A proline sits in a loop of the target, a lactococcin 972 family bacteriocin from Olsenella profusa, where a short hydrophobic stretch gives way to a strand. Its rigid ring offers a nonpolar surface to the 64-residue minibinder whose variants are ranked here.

Target sequence: MTPVSAFAATPSTDQTTVQEHGTVVDLVVPGRHVQYPSEGGTWEYGFWNAMFRSYYTVGRCHGSTAIANGRTMRSIDTAAGRRSIAEIHGLNGPMTSAQYYYRVC

Starting binder: QVNLGGTIYDLDEKMMIRASAKFYLKEFKKTGSEFYRRAFELFHNLFKKLRVKFKEYERRKLNQ

That proline is target P30. At the start, binder I17, F43 and L46 rest against it. The binder's two helices also cover target L27, V29, P94 and M95, while its second strand meets target G31 and R32.

All structures and outcomes here come from computation, not from laboratory measurement. Each round makes substitutions in the parent, the best binder so far, and is judged against it.

## Round 1

Q: Is a gain, a loss or no change predicted from I8V/S20D?

A: A loss. In the parent, strand residue I8 grazes target W48 and N49, and first-helix S20 grazes target N92 and P94. The variant cannot be placed reliably. Burying a charge near the target's P94 may be costly, but the two substitutions are not tested apart.

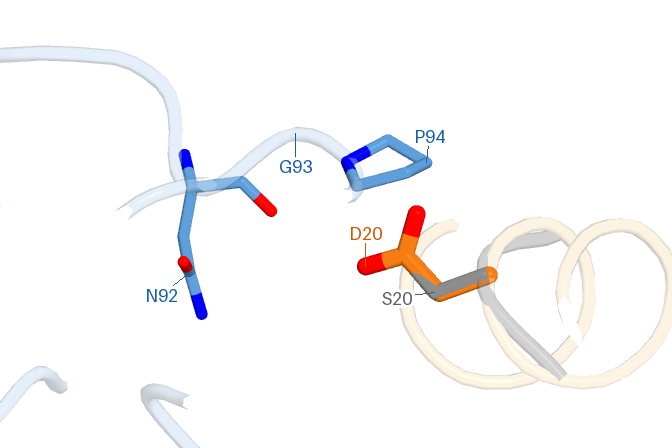
S20D on the parent's pose near target N92 and P94, with the old side chain gray, the new one orange and target residues blue. Throughout, dashed lines are the polar contacts of just the one model drawn; the discussion ignores those that don't recur across predictions.

## Round 2

Q: Is I8T/L46T favourable or unfavourable for predicted binding?

A: Unfavourable. Binder L46, in the second helix, lies against target P30, while I8 makes only glancing contact. Threonine is smaller and more polar than either, which may weaken nonpolar packing, though no dependable pose shows this.

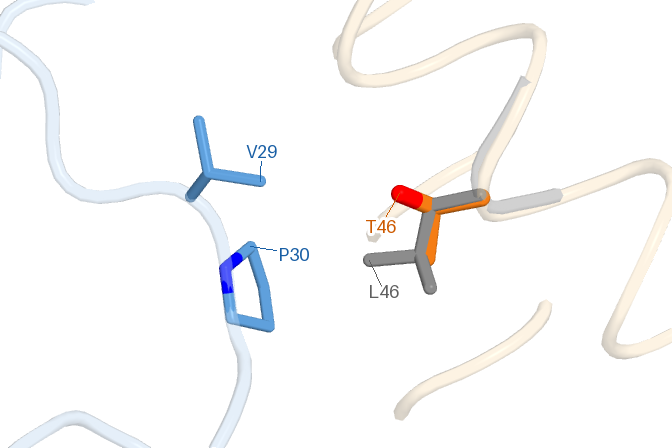
L46T on the parent's pose beside target V29 and P30.

## Round 3

Q: Would you expect Y36I/A39M to loosen the binder's hold?

A: Yes, the modelled hold loosens. On the parent's second helix, Y36 meets target M95 and A39 meets target L27. The variant's placement is uncertain. Losing an aromatic face or crowding a small residue's space could each be responsible.

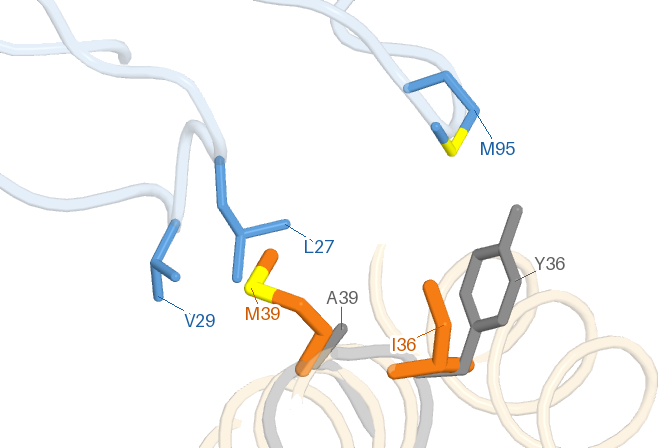
Y36I/A39M on the parent's pose with target L27, V29 and M95.

## Round 4

Q: Is T7I/I8Y predicted to bind more strongly or more weakly than the parent?

A: More weakly. Binder T7 touches target G31 and W48 and hydrogen-bonds to the backbone of target R32. Enlarging both T7 and its neighbour I8 might crowd the strand, but the variant has no trustworthy pose to confirm it.

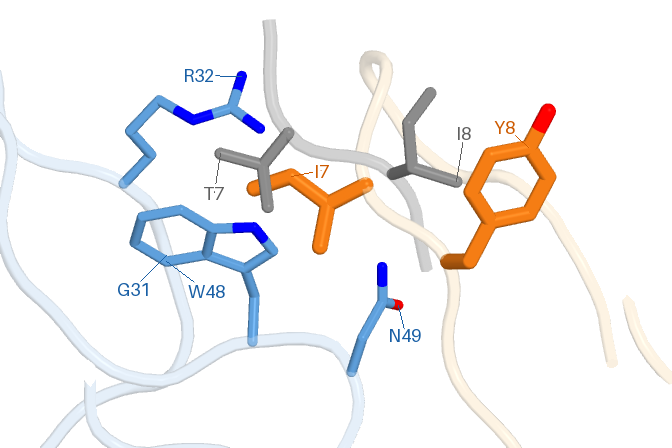
T7I/I8Y with target G31, R32, W48 and N49.

## Round 5

Q: Were the binder to carry D10E/E13S, how would it fare?

A: Likely on par with the parent. Loop residue D10 only brushes target N49, whereas the longer E10 forms a salt bridge with target R32. In the first helix, S13 loses E13's hydrogen bond to the backbone of target N49. The pose shifts, trading other hydrogen bonds too, so gains and losses may cancel. The starting design remains the parent.

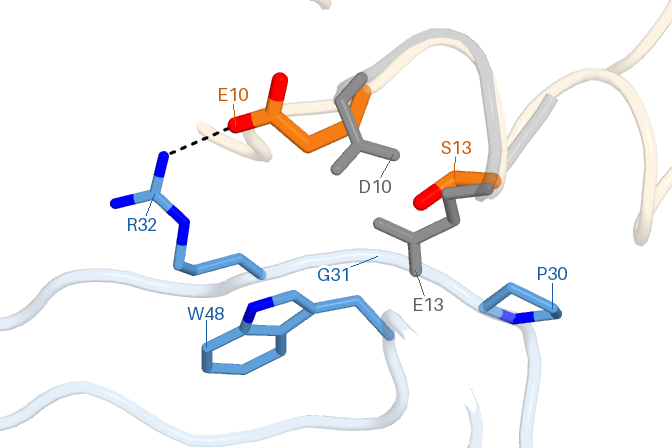
D10E/E13S, with the parent overlaid on the variant's pose, near target P30, R32 and W48.

## Round 6

Q: Plainly, does T7V help or harm predicted binding?

A: It helps greatly. Valine keeps threonine's branched shape but replaces its hydroxyl with a methyl. V7 lies against target G31 and H33, giving up T7's contact with target W48 and its hydrogen bond to the backbone of target R32.

Binder I8 now pairs backbone to backbone with that arginine, and binder Q1 also hydrogen-bonds to it. Better strand pairing plausibly outweighs the losses, which include binder Y9's bond to target P30. T7V is carried forward.

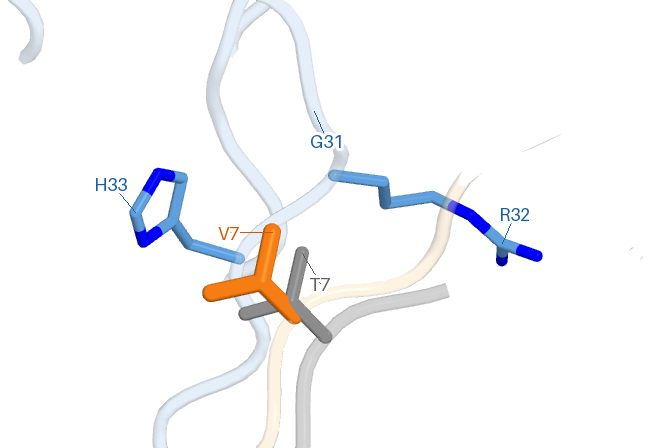
T7V, with the parent overlaid on the variant's pose, beside target G31, R32 and H33.

## Round 7

Q: Does D10S/M16Q bring a computed gain, a loss or no change?

A: A gain. Binder position 10 has no lasting target contact before or after. First-helix M16 touches target P30 and F47, while Q16 keeps only P30. Binder I17 gains contact with target V29, although binder Q1 and E13 lose hydrogen bonds. These changes do not clearly explain the gain or assign it to either substitution. Both join the parent.

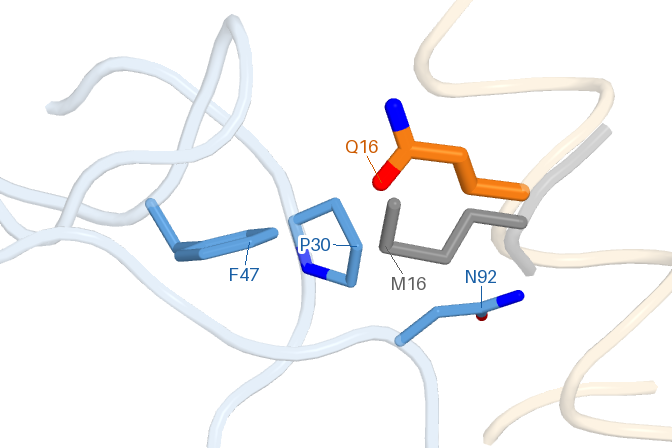
M16Q with target P30, F47 and N92.

## Round 8

Q: Do the predictions make A39G/L42V favourable or unfavourable for binding?

A: Strongly unfavourable. In the parent, both residues lightly touch target L27, and L42 also reaches target V29. No reliable pose emerges for the variant. Glycine and valine both suit helices less well than the residues they replace, so the second helix may suffer.

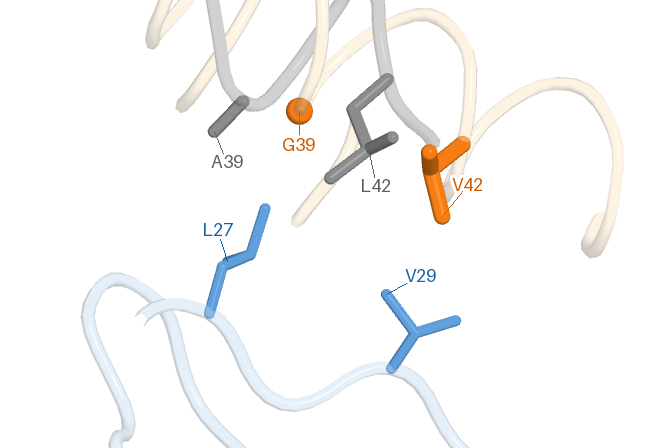
A39G/L42V with target L27 and V29.

## Round 9

Q: Should V7T be expected to loosen the binder's grip?

A: Yes, the predicted grip loosens. T7 retains valine's contacts with target G31, R32 and H33 and adds a hydrogen bond to H33, while binder G6 pairs with the backbone of target V34. Extra hydrogen bonds need not mean a better design: the hydroxyl may pay more to leave water than it recovers here. The direction agrees with round 6.

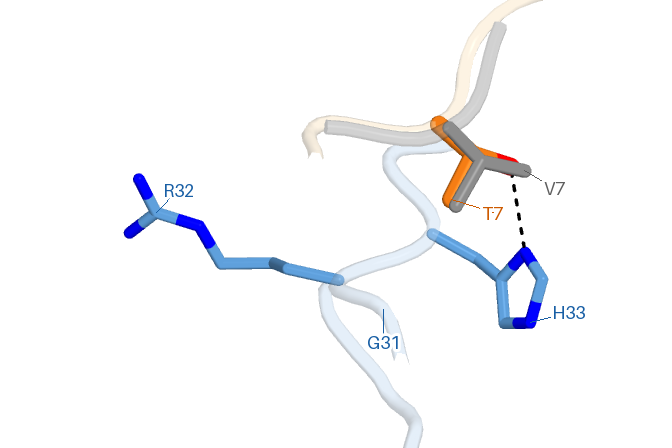
V7T with target G31, R32 and H33.

## Round 10

Q: Is A39P modelled as a stronger or weaker binder than the parent?

A: Much weaker. P39 actually makes fuller contact with target L27 than alanine does, so contacts do not explain the result. Proline lacks the backbone hydrogen that a helix uses for bonding, and probably strains the second helix.

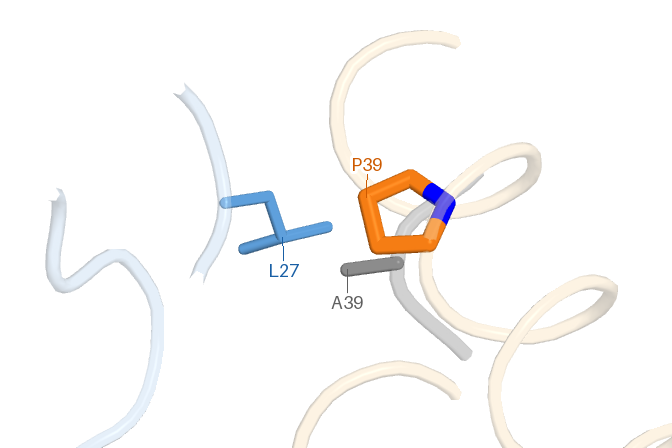
A39P beside target L27.

## Round 11

Q: How would a binder carrying L46P be expected to fare?

A: Likely far worse than the parent. L46 now only skims target V29, and the variant has no settled placement. Proline may disrupt the helix. The loss with L46T in round 2, though not isolated, also fits a structural role for leucine.

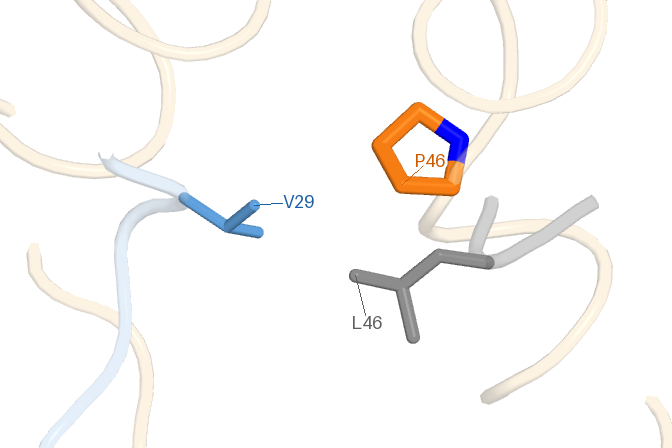
L46P on the parent's pose beside target V29.

## Round 12

Q: Put simply, does I17Q help or harm modelled binding?

A: It harms it severely. From the first helix, I17 presses against target V29 and P30. Glutamine would bring a polar amide to these nonpolar side chains, a likely mismatch, though its own contacts cannot be assigned.

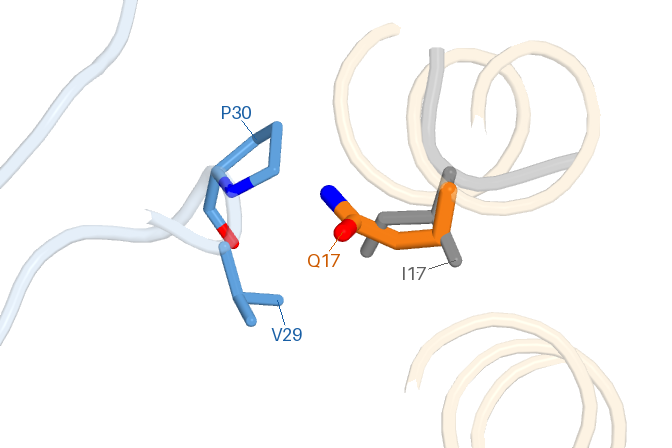
I17Q on the parent's pose with target V29 and P30.

## Round 13

Q: What is predicted from V7I/Y24S: gain, loss or no change?

A: A large loss. Binder V7 fits against target G31, R32 and H33, and first-helix Y24 covers target P94. The variant cannot be positioned with confidence. Serine removes a broad ring and isoleucine may crowd the strand, but neither effect is isolated.

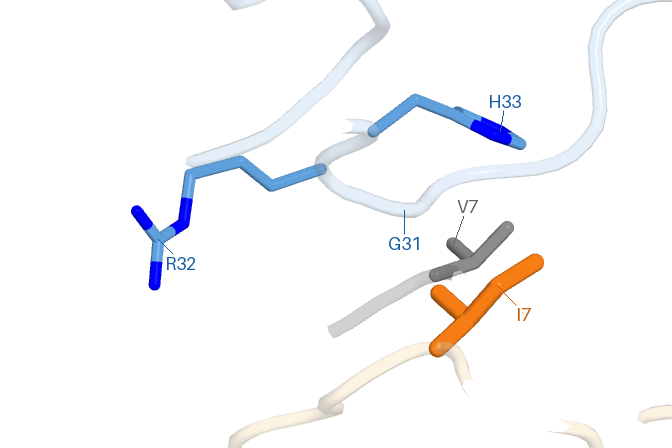
V7I with target G31, R32 and H33.

## Round 14

Q: For computed binding, is F23L favourable or unfavourable?

A: Neither; it looks neutral. Leucine meets target P94 from the first helix as phenylalanine does, suggesting that nonpolar bulk suffices without an aromatic ring. The parent keeps F23.

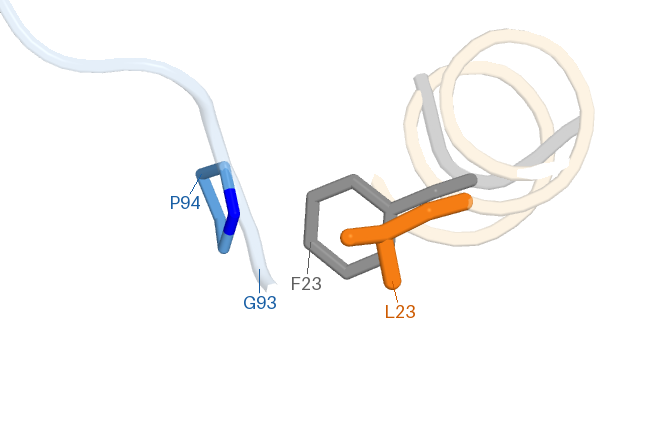
F23L with target G93 and P94.

## Round 15

Q: Would you expect Q1W/I8W to loosen the hold on the target?

A: Yes, it is predicted to loosen. At the binder's tip, Q1 scarcely reaches target R32, whereas W1 lies against target R32 and W48. W8 preserves I8's packing and backbone bond with target R32. The added contact leaves the loss unexplained.

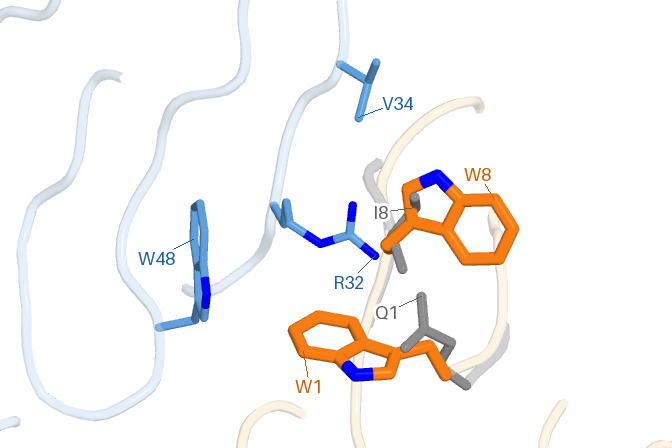
Q1W/I8W with target R32, V34 and W48.

## Round 16

Q: Does Q1K/F43G make a stronger or weaker predicted binder?

A: A far weaker one. Second-helix F43 covers target L27 and V29, while binder Q1 just brushes target R32. No credible pose is found for the variant. Glycine probably leaves a hydrophobic gap and loosens the helix, although lysine near the target's arginine could also contribute.

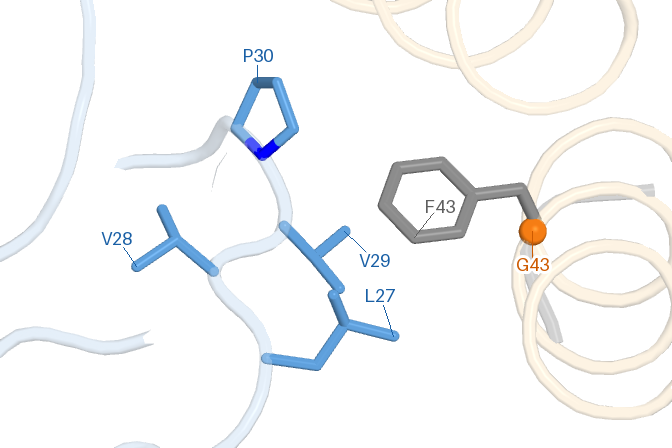
F43G on the parent's pose with target L27, V29 and P30.

## Round 17

Q: With Q16K, how would the binder be expected to compare with the parent?

A: Likely far worse. Binder Q16 rests on target P30, and lysine's contacts cannot be determined. Both methionine and glutamine are accommodated here, so the positive charge is a plausible cause.

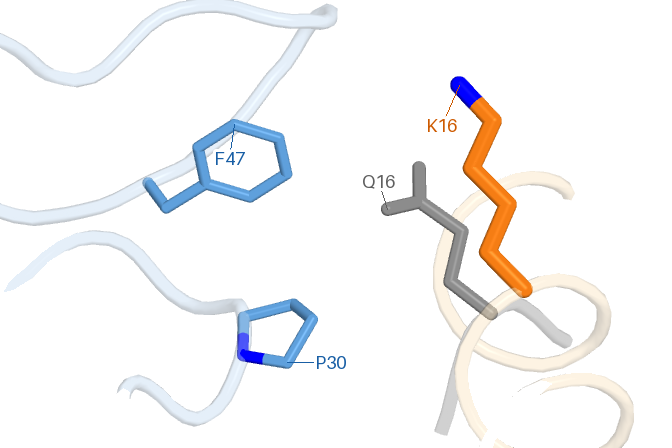
Q16K with target P30 and F47.

## Round 18

Q: In plain terms, is K26R/F35K predicted to help or harm binding?

A: It helps. First-helix position 26 makes no sustained target contact with either side chain. On the second helix, F35 touches target L27, whereas K35 lies against target M95, perhaps through its hydrocarbon stem. Binder Y24 gains packing on M95 and a hydrogen bond to its backbone, and binder G6 pairs with target V34. Neither substitution can be credited alone, and both are kept.

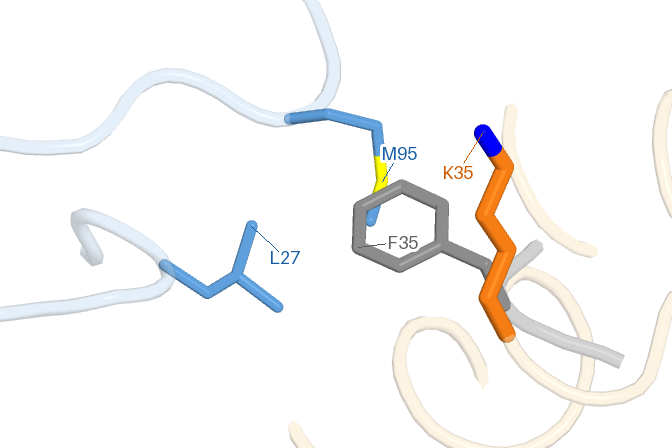
F35K with target L27 and M95.

## The resulting design

The best design carries T7V/D10S/M16Q/K26R/F35K. It ranks far above the start, and its interface is predicted with confidence.

Final binder: QVNLGGVIYSLDEKMQIRASAKFYLREFKKTGSEKYRRAFELFHNLFKKLRVKFKEYERRKLNQ

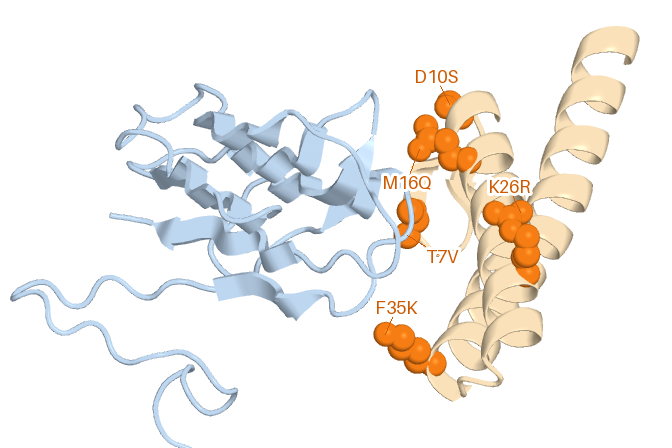
The whole final complex, with the target pale blue, the binder pale orange and side chains that differ from the start as orange spheres.

## What this target wants

Along the target's G31 to V34 strand, the predictions favour backbone pairing from binder G6 and I8, with nonpolar valine at position 7. Valine over threonine is the clearest isolated gain. Isoleucine at 7 and all replacements of I8 appear only in losing pairs, so the evidence against them is less direct.

Around target L27, V29 and P30, they favour hydrophobic binder residues I17, L42 and F43, with E13 and an uncharged Q16 against the proline. At target P94 and M95, they favour binder Y24 and Y36, with either phenylalanine or leucine at 23. Lysine suits binder position 35, at least alongside R26.

In the binder, the predictions argue against a polar amide at 17, lysine at 16 and proline at 39 or 46. Paired substitutions also caution against stripping the rings from 24 and 43 or putting glycine into the second helix.